Tuning a minibinder against FlgA, swap by swap

The target was the flagella basal body P-ring formation protein FlgA from Methylobacterium: MALGAACTLGLASVPAVAAEQVLPVPVATIYAGDMIKPTMLREQAYPESYRPRLPVVDSVAHAVGRIARRTLLPGETIPSTALEEAKLVTRGTPTVIVFEEHGVVITTVGQALANAAVNEAVSVRNLATGRVVQGIVQPDGHVRTGQP

The starting design was a 91-residue minibinder: SEEEAMERFKKFLRRQLPEGKRAEMVRELIRQAEEGKRRVERGEADDRVIELRLPEIGQRFRIVAENKEELLRFASFAIRMLRQLLEELEA

Structure prediction before any mutation:
Amino acid sequence: MALGAACTLGLASVPAVAAEQVLPVPVATIYAGDMIKPTMLREQAYPESYRPRLPVVDSVAHAVGRIARRTLLPGETIPSTALEEAKLVTRGTPTVIVFEEHGVVITTVGQALANAAVNEAVSVRNLATGRVVQGIVQPDGHVRTGQP
Amino acid sequence: SEEEAMERFKKFLRRQLPEGKRAEMVRELIRQAEEGKRRVERGEADDRVIELRLPEIGQRFRIVAENKEELLRFASFAIRMLRQLLEELEA
């Protein structure tokens, strides 16, 4: 009865300790100013020893929705500094100003005085009052003010 | 602190409402908030929002909550704040 000894061979065939990292790379040239779409990227395996001089984008999800600051070549990793946040608020365009406290929400229409991305501060002219207020750009493109 | 929140709202509203019409507009907001609250209490309106309108100034005032009990609490807070502001404007 040699049943138990033969089953241990399966453990020796597990090479899972060979670490690889998977990094997004463009499938074709992405030009400066282009927004990154999921279809523009593929995942490519790199050995764990791959250590580029500049930090690189580590997932497709972290790259999608951002803007290329410069041309990105196919098959090359994307430096984090090569991407910037998309601007949700554009100078001169209509913007919603939001003040909220204890469930009471007051919204009004304003005009953005600068470009801004999510979580950036921006000045907005309140078109109803003519006053300039500052607020923080929200993910939906609204500007939330804490100023009375 | 609820009292600090009320002071912040009153200060914000003073700045948003045109001089000369503040008391009139606050009275209208109170009327609409009380009617909206009554409709929610009677089951005649949305349990998540009461919308108040002052079309002359391009502003939307909303009371927003996740359920009826919360909406009624927030409406009561808004009405109290508006009534305090009205007293201050008419003093």
């Amino acid at each position: 009865m040699a049943l138990g000894a033969a089953c241990t061979l399966g453990l020796a065939s597990v090479p899972a300790v060979a670490a690889e990292q998977v990094l997004p790379v463009p499938v074709a040239t992405i030009y400066a100013g282009d927004m990154i779409k999921p279809t523009m990227l593929r995942e490519q395996a790199y050995p764990e020893s791959y250590r580029p001089r500049l930090p690189v984008v580590d997932s497709v999800a972290h790259a999608v929705g951002r803007i290329a600051r410069r041309t990105l070549l196919p098959g090359e990793t994307i430096p984090s500094t090569a991407l910037e946040e998309a601007k949700l608020v554009t100078r001169g365009t209509p913007t919603v100003i939001v003040f909220e406290e204890h469930g009471v929400v007051i919204t009004t229409v304003g005009q953005a005085l600068a470009n801004a991305a999510v979580n950036e501060a921006v000045s907005v002219r309140n078109l109803a009052t003519g006053r300039v207020v500052q607020g923080i750009v929200q993910p939906d493109g609204h500007v939330r003010t804490g100023q009375p | 602190s609820e009292e600090e929140a009320m002071e912040r709202f009153k200060k914000f509203l003073r700045r948003q409402l045109p001089e000369g019409k503040r008391a009139e507009m606050v009275r209208e907001l109170i009327r609409q908030a009380e009617e909206g609250k009554r409709r929610v209490e009677r089951g005649e309106a949305d349990d998540r929002v009461i919308e108040l309108r002052l079309p002359e100034i391009g502003q939307r005032f909303r009371i927003v909550a996740e359920n009826k009990e919360e909406l009624l609490r927030f409406a009561s807070f808004a009405i109290r704040m508006l009534r305090q502001l009205l007293e201050e404007l008419e003093a």

The site centred on FlgA's strands from Ile97 to Val109, which turn at His102 and Gly103, and on its tail ending at Pro148. The binder's second strand paired with the target backbone at Gly103, Val105 and Thr107, while its first helix lay across the target's Phe99, Glu101, Val104 and Ile106. Every residue named here with a number above 91 belongs to the target, and the rest belong to the binder.

All structures and binding effects below are computed estimates that only experiments could confirm. Each round started from the working design, the best variant up to that point, and was compared with it.

Round 1. The swap p.Phe12Trp left the ranking about the same and was set aside. In the first helix, Phe12 rested against the target's Phe99, Ile106 and Pro148. Tryptophan kept those partners and reached Gln147 as well, suggesting that this patch had room for a larger ring but no particular need for one.

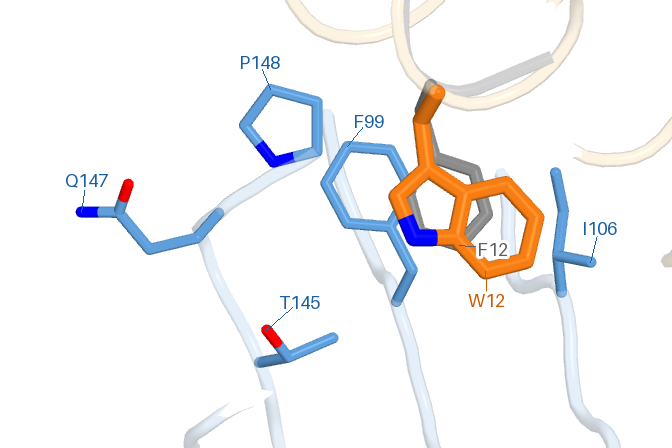
The swap p.Phe12Trp, with the old side chain in gray, the new one in orange, and target residues including Phe99, Ile106 and Pro148 in blue. The close-ups each come from a single predicted structure, whose polar contacts are dashed; a bond that most other predictions lack is treated as absent in the text.

Round 2. With p.Phe9Asp, the design ranked far lower, so Phe9 stayed. Its ring had nestled among the target's Phe99, Glu101, Val104 and Ile106, whereas the aspartate variant could not be placed reliably. Burying a negative charge in a greasy patch, beside an acidic residue, was probably too costly.

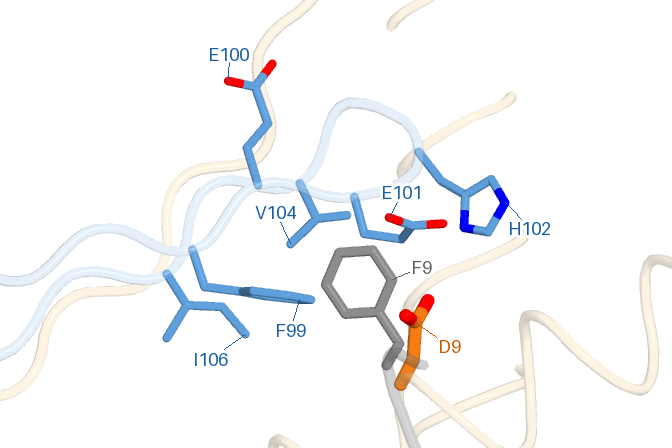
The swap p.Phe9Asp beside target Phe99, Glu101, Val104 and Ile106.

Round 3. By the model, p.Arg8Tyr made the design less likely to bind, and it was dropped. Arg8 had formed a salt bridge from the first helix to the target's Glu101. With tyrosine there was no dependable binding arrangement, plausibly because the bulky, neutral ring was a poor partner for that carboxylate.

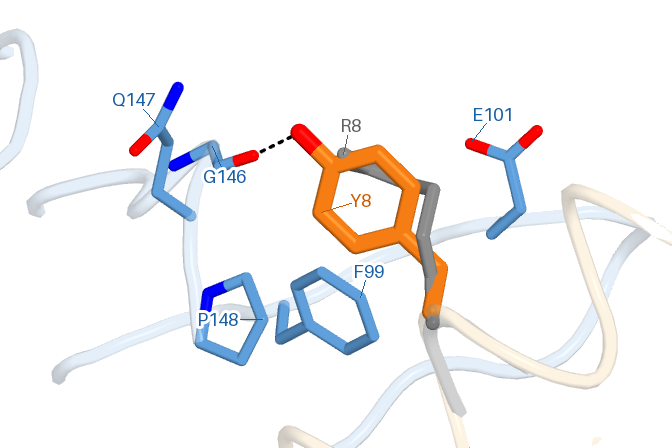
The swap p.Arg8Tyr near target Phe99, Glu101 and Pro148.

Round 4. The p.Gln59Leu variant ranked higher and became the working design. Glutamine in the second strand had only grazed the target, but leucine settled against Ile106 and Thr108, whose nonpolar surfaces likely suited it better than an amide. The first helix's contacts shifted too: Phe12 traded the target's Pro148 for Ile97 and Thr145, while Leu13 lost Ile106 and Arg15 lost its hydrogen bond to Pro148.

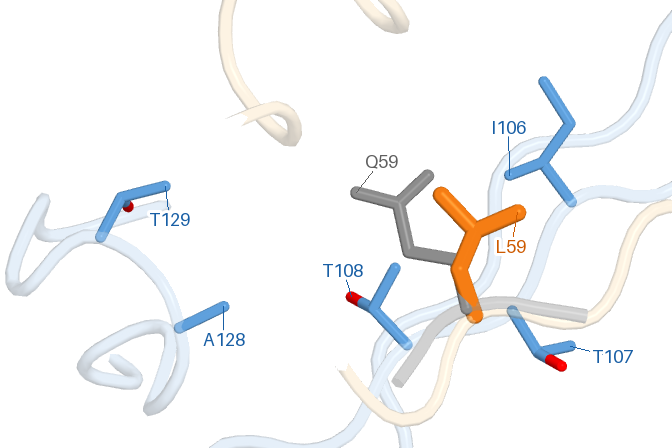
The swap p.Gln59Leu with target Ile106, Thr107 and Thr108.

Round 5. There was no real change in rank with p.Glu2Gln, which was not kept. Glu2 had just brushed the target's His102, and glutamine found no consistent partner, so this charge seemed to matter little. The binder's Phe77 also lost contact with His102, at no evident cost.

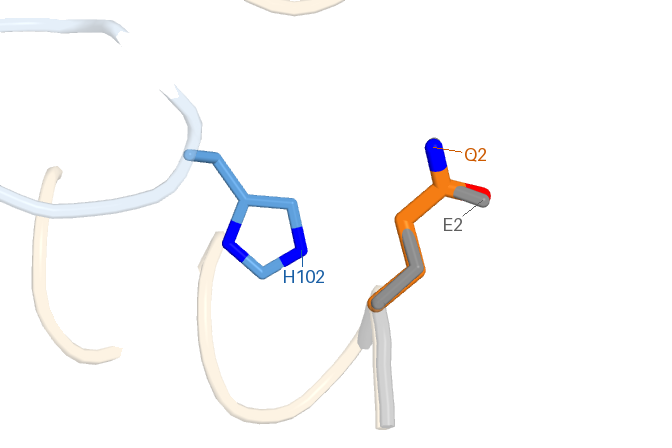
The swap p.Glu2Gln near target His102.

Round 6. The model rated p.Phe61Val more likely to bind, and it was carried forward. Phenylalanine in the second strand had touched the target's Val104 and Ile106, while valine touched only Ile106. Meanwhile, the binder's Phe12 regained Pro148 and Leu13 regained Ile106. A smaller, strand-friendly side chain may have let the helix and strand sit together more comfortably.

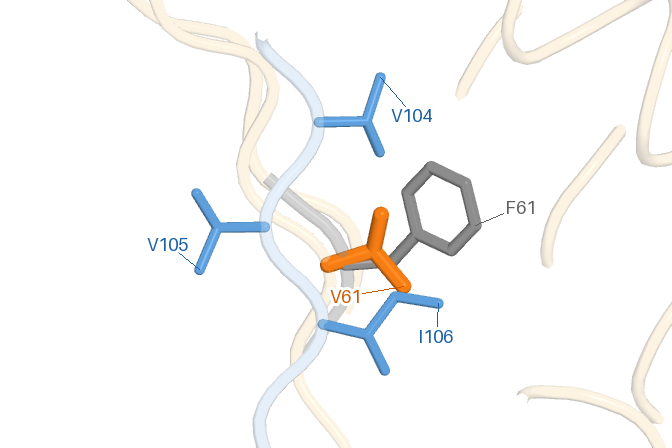
The swap p.Phe61Val beside target Val104, Val105 and Ile106.

Round 7. The swap p.Val61Ile ranked level with the working design, which kept valine. Both branched side chains leaned on the target's Ile106, and isoleucine's extra carbon brought no new partner.

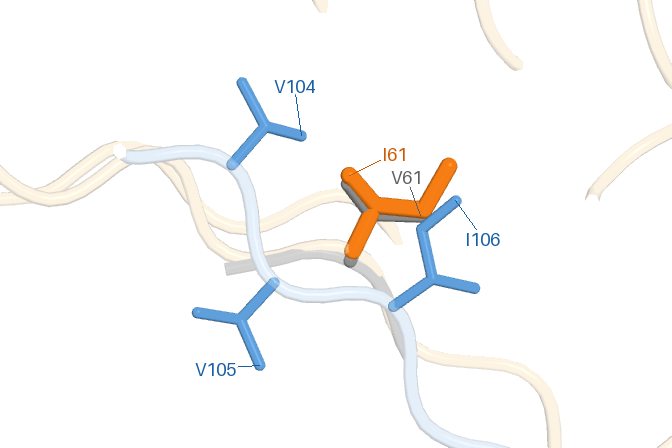
The swap p.Val61Ile with target Val104, Val105 and Ile106.

Round 8. After p.Phe12Asn, the design ranked lower, and the swap was discarded. Phe12 had spanned the target's Ile97, Phe99, Ile106, Thr145 and Pro148, but asparagine reached only Phe99. The binder's Phe74 also lost His102. Since tryptophan had been tolerated, the likely requirement here was a broad hydrophobic surface, which a short amide cannot supply.

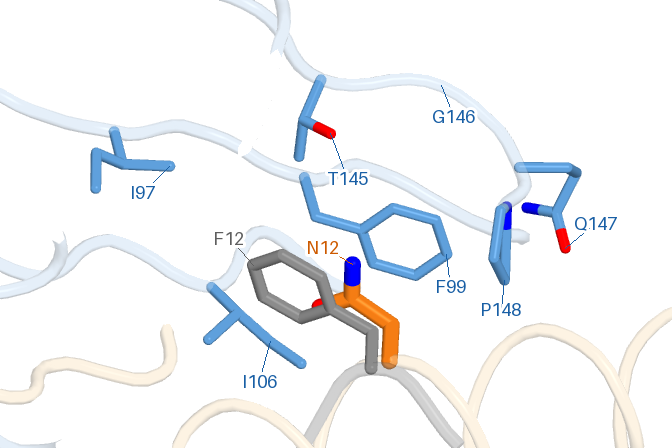
The swap p.Phe12Asn among target Ile97, Phe99, Ile106, Thr145 and Pro148.

Round 9. The ranking held steady with p.Ile57Val, so Ile57 remained. Either residue in this binder loop covered the target's Ala128, apparently a small enough surface for both. In the first helix, Arg8 picked up the target's Phe99 as Phe12 let go of Pro148.

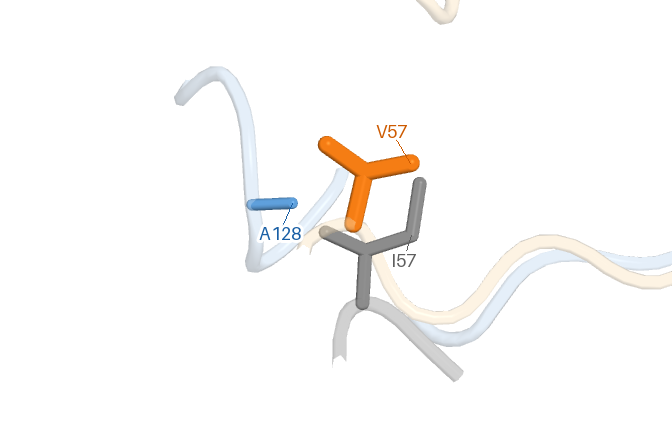
The swap p.Ile57Val next to target Ala128.

Round 10. The swap p.Phe74Asn ranked higher and joined the working design. From the third helix, Phe74 had pressed on the target's turn at His102 and Gly103, which asparagine merely skimmed. The binder's Val64 now lay against Gly103, although Phe12 lost Pro148. Removing the ring may have let the strand approach the turn more closely, but the contacts alone did not settle the reason.

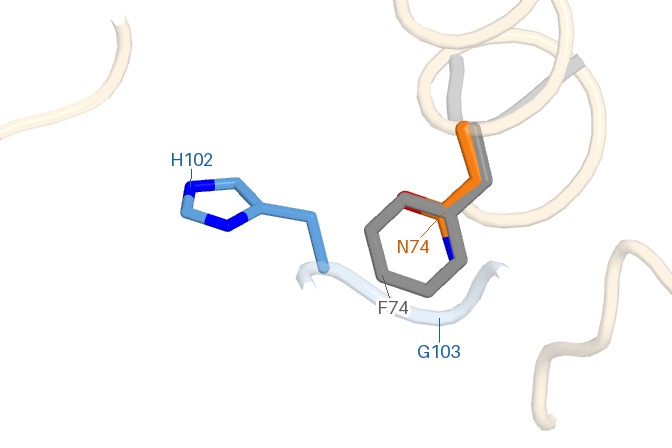
The swap p.Phe74Asn beside target His102 and Gly103.

Round 11. Together, p.Arg8His + p.Leu17Ile left the design about as likely to bind, by the model, and neither was kept. His8 replaced the salt bridge to the target's Glu101 with a hydrogen bond and touched Phe99 and Pro148. Binder residue 17 stayed at the fringe of Thr129, while Arg15 gained a backbone hydrogen bond to that threonine and Phe77 met Val104. Keeping a polar link to Glu101 might explain why histidine fared better than tyrosine, though it was not tested alone.

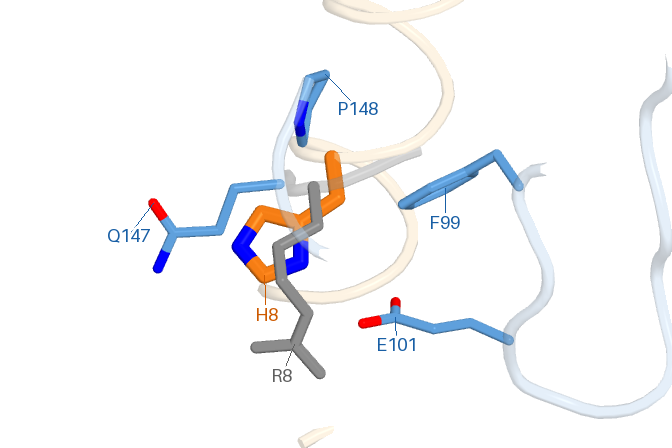
The swap p.Arg8His near target Phe99, Glu101 and Pro148.

Round 12. The reversal p.Val61Phe ranked lower, leaving valine in place. The ring again added the target's Val104 to the contact with Ile106, yet touching more did not help. This agreed with round 6 and suggested that an aromatic side chain fitted this strand position poorly.

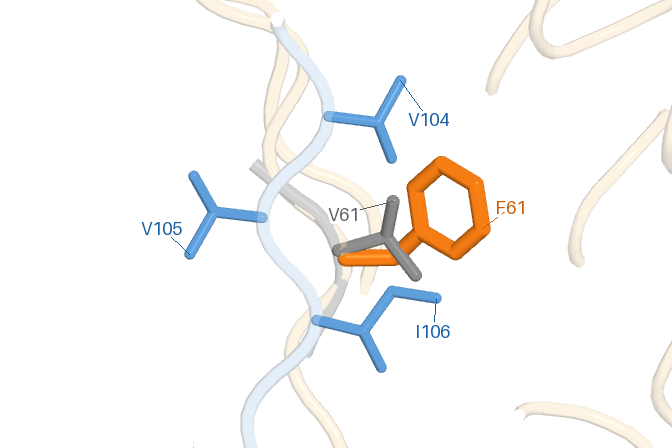
The swap p.Val61Phe alongside target Val104, Val105 and Ile106.

Round 13. With p.Phe9Ile + p.Gly58His, the design was more likely to bind, by the model, and both swaps were adopted. Ile9 kept the target's Phe99, Glu101 and Val104 but gave up Ile106. Where Gly58 had made only glancing contact in the working design, His58 formed a backbone hydrogen bond to Thr108 and lay against Val109. The binder's Phe12 exchanged Ile97 for Pro148, and Phe77 gained Val104. A firmer strand end or a better-seated helix could explain the gain, so neither swap could be credited alone.

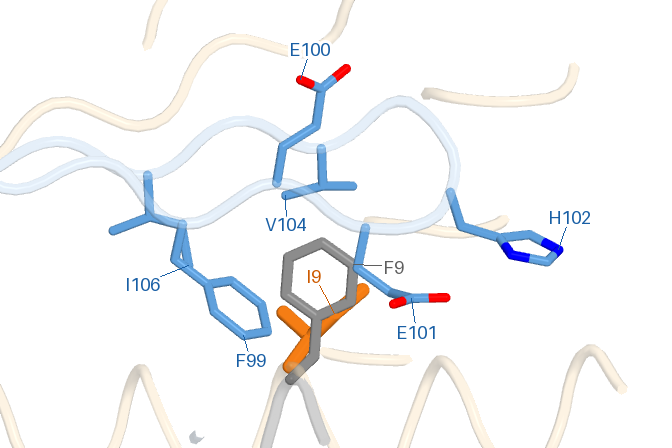
The swap p.Phe9Ile among target Phe99, Glu101, Val104 and Ile106.

Round 14. The p.His58Phe variant ranked about the same and was passed over. Phenylalanine still covered the target's Val109 but lacked the backbone hydrogen bond to Thr108, implying that neither this bond nor histidine's polarity was essential.

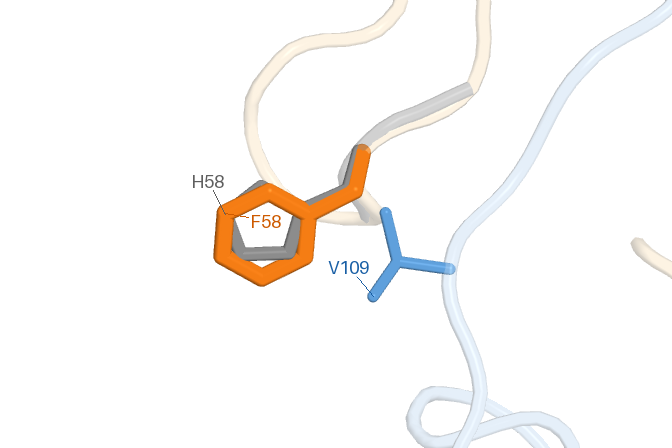
The swap p.His58Phe next to target Val109.

Round 15. The rank was essentially unchanged by p.Arg60Thr, and Arg60 stayed. Both residues made the same backbone-to-backbone hydrogen bond with the target's Thr107. Strand pairing uses main-chain atoms, which probably explains why such different side chains were interchangeable.

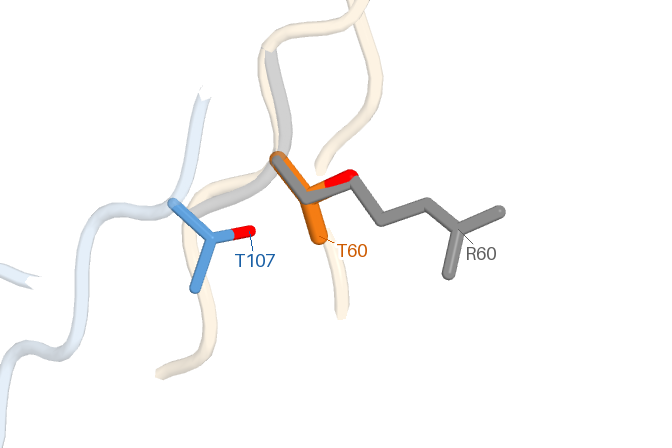
The swap p.Arg60Thr beside target Thr107.

Round 16. The swap p.Val61Leu came out even with the working design and was not adopted. Leucine kept the target's Ile106 and added Val104, just as phenylalanine had. Phenylalanine's penalty therefore seemed to come from its bulk or rigid shape, since touching Val104 did no harm here.

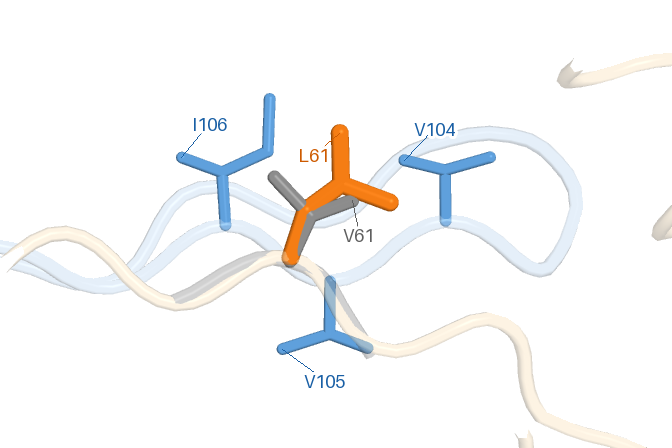
The swap p.Val61Leu near target Val104, Val105 and Ile106.

Round 17. The pair p.Phe12Tyr + p.Val61Ile ranked much the same, so the working design stood. Tyr12 preserved the contacts with the target's Phe99, Ile106, Thr145 and Pro148, and Ile61 stayed on Ile106. The binder's Gln16 and Leu59 both gained contact with Thr108, without evident benefit. The result fitted the earlier tolerance for another aromatic at position 12 and another aliphatic at 61.

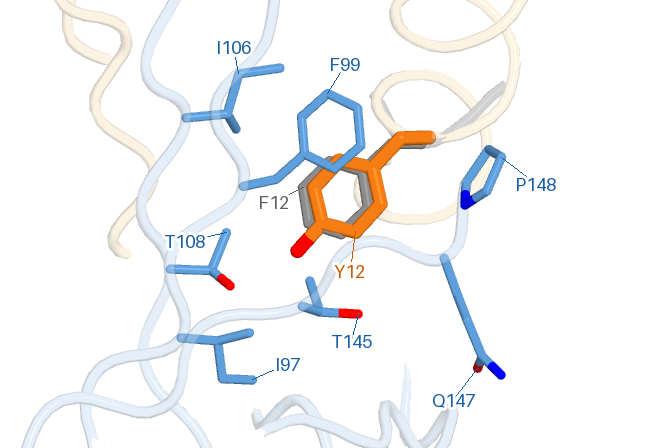
The swap p.Phe12Tyr among target Phe99, Ile106, Thr145 and Pro148.

Round 18. By the model, p.Phe77Thr was about equally likely to bind, and it was left out. Phe77 in the third helix had rested on the target's His102 and Val104. Threonine made no lasting contact, and Leu59 also came off Ile106, suggesting that the ring's contact with the turn contributed little.

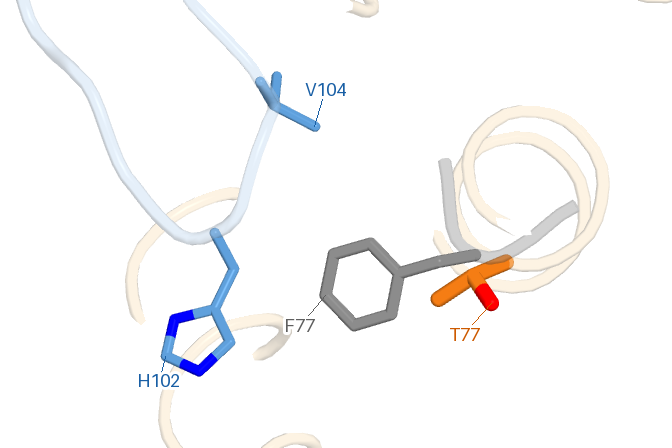
The swap p.Phe77Thr near target His102 and Val104.

Round 19. The design ranked about the same with p.Arg15Gln, and arginine was retained. Arg15 had touched the target's Pro148 and hydrogen-bonded to its backbone, but it also sat against the positively charged Arg131. Glutamine hardly reached the target. The binder's Arg8, Lys11 and Phe12 all lost Pro148, though Phe12 gained Ile97. Relief from charge repulsion may have offset the lost contacts with the tail.

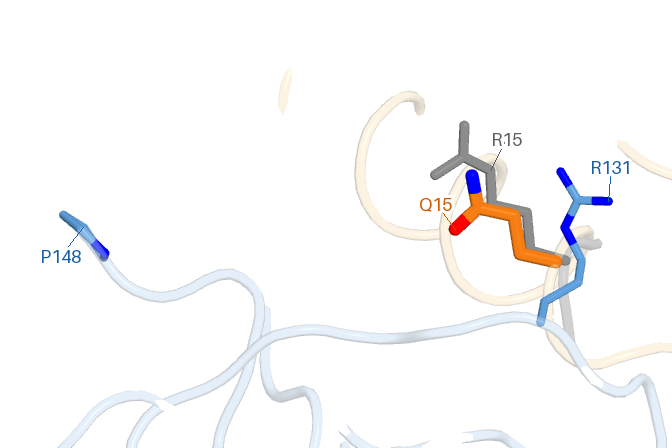
The swap p.Arg15Gln with target Arg131 and Pro148.

The best design overall emerged from round 13 and ranked far higher than the start, with a confidently predicted interface. It carried p.Phe9Ile + p.Gly58His + p.Gln59Leu + p.Phe61Val + p.Phe74Asn, giving this sequence: SEEEAMERIKKFLRRQLPEGKRAEMVRELIRQAEEGKRRVERGEADDRVIELRLPEIHLRVRIVAENKEELLRNASFAIRMLRQLLEELEA

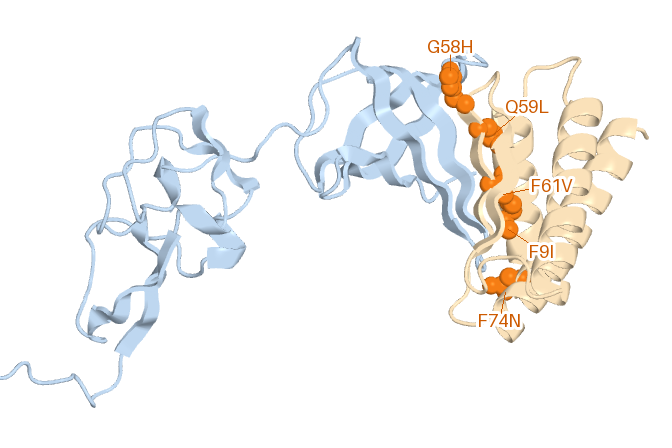
The whole final complex, with the target in pale blue, the binder in pale orange, and side chains that differ from the start as orange spheres.

The predictions favor a binder that pairs with FlgA's strand and covers the hydrophobic surface beside it. Binder positions 60, 62 and 64 supply backbone hydrogen bonds to the target's Thr107, Val105 and Gly103. Against the target's Ile106, leucine is preferred to glutamine at 59, and valine, isoleucine or leucine to phenylalanine at 61. Either histidine or phenylalanine at 58 can cover Val109.

On the first helix, the model favors a hydrophobic residue at 9 and an aromatic one at 12 over the target's Phe99, plus a partner for Glu101 at 8, such as arginine. Positions 2, 15, 57 and 77, like the side chain at 60, tolerated the replacements tried. For predicted binding, the choices to avoid are aspartate at 9 above all, a small polar residue at 12, tyrosine at 8, and phenylalanine at 61 or 74, where smaller side chains ranked higher despite touching less of the target.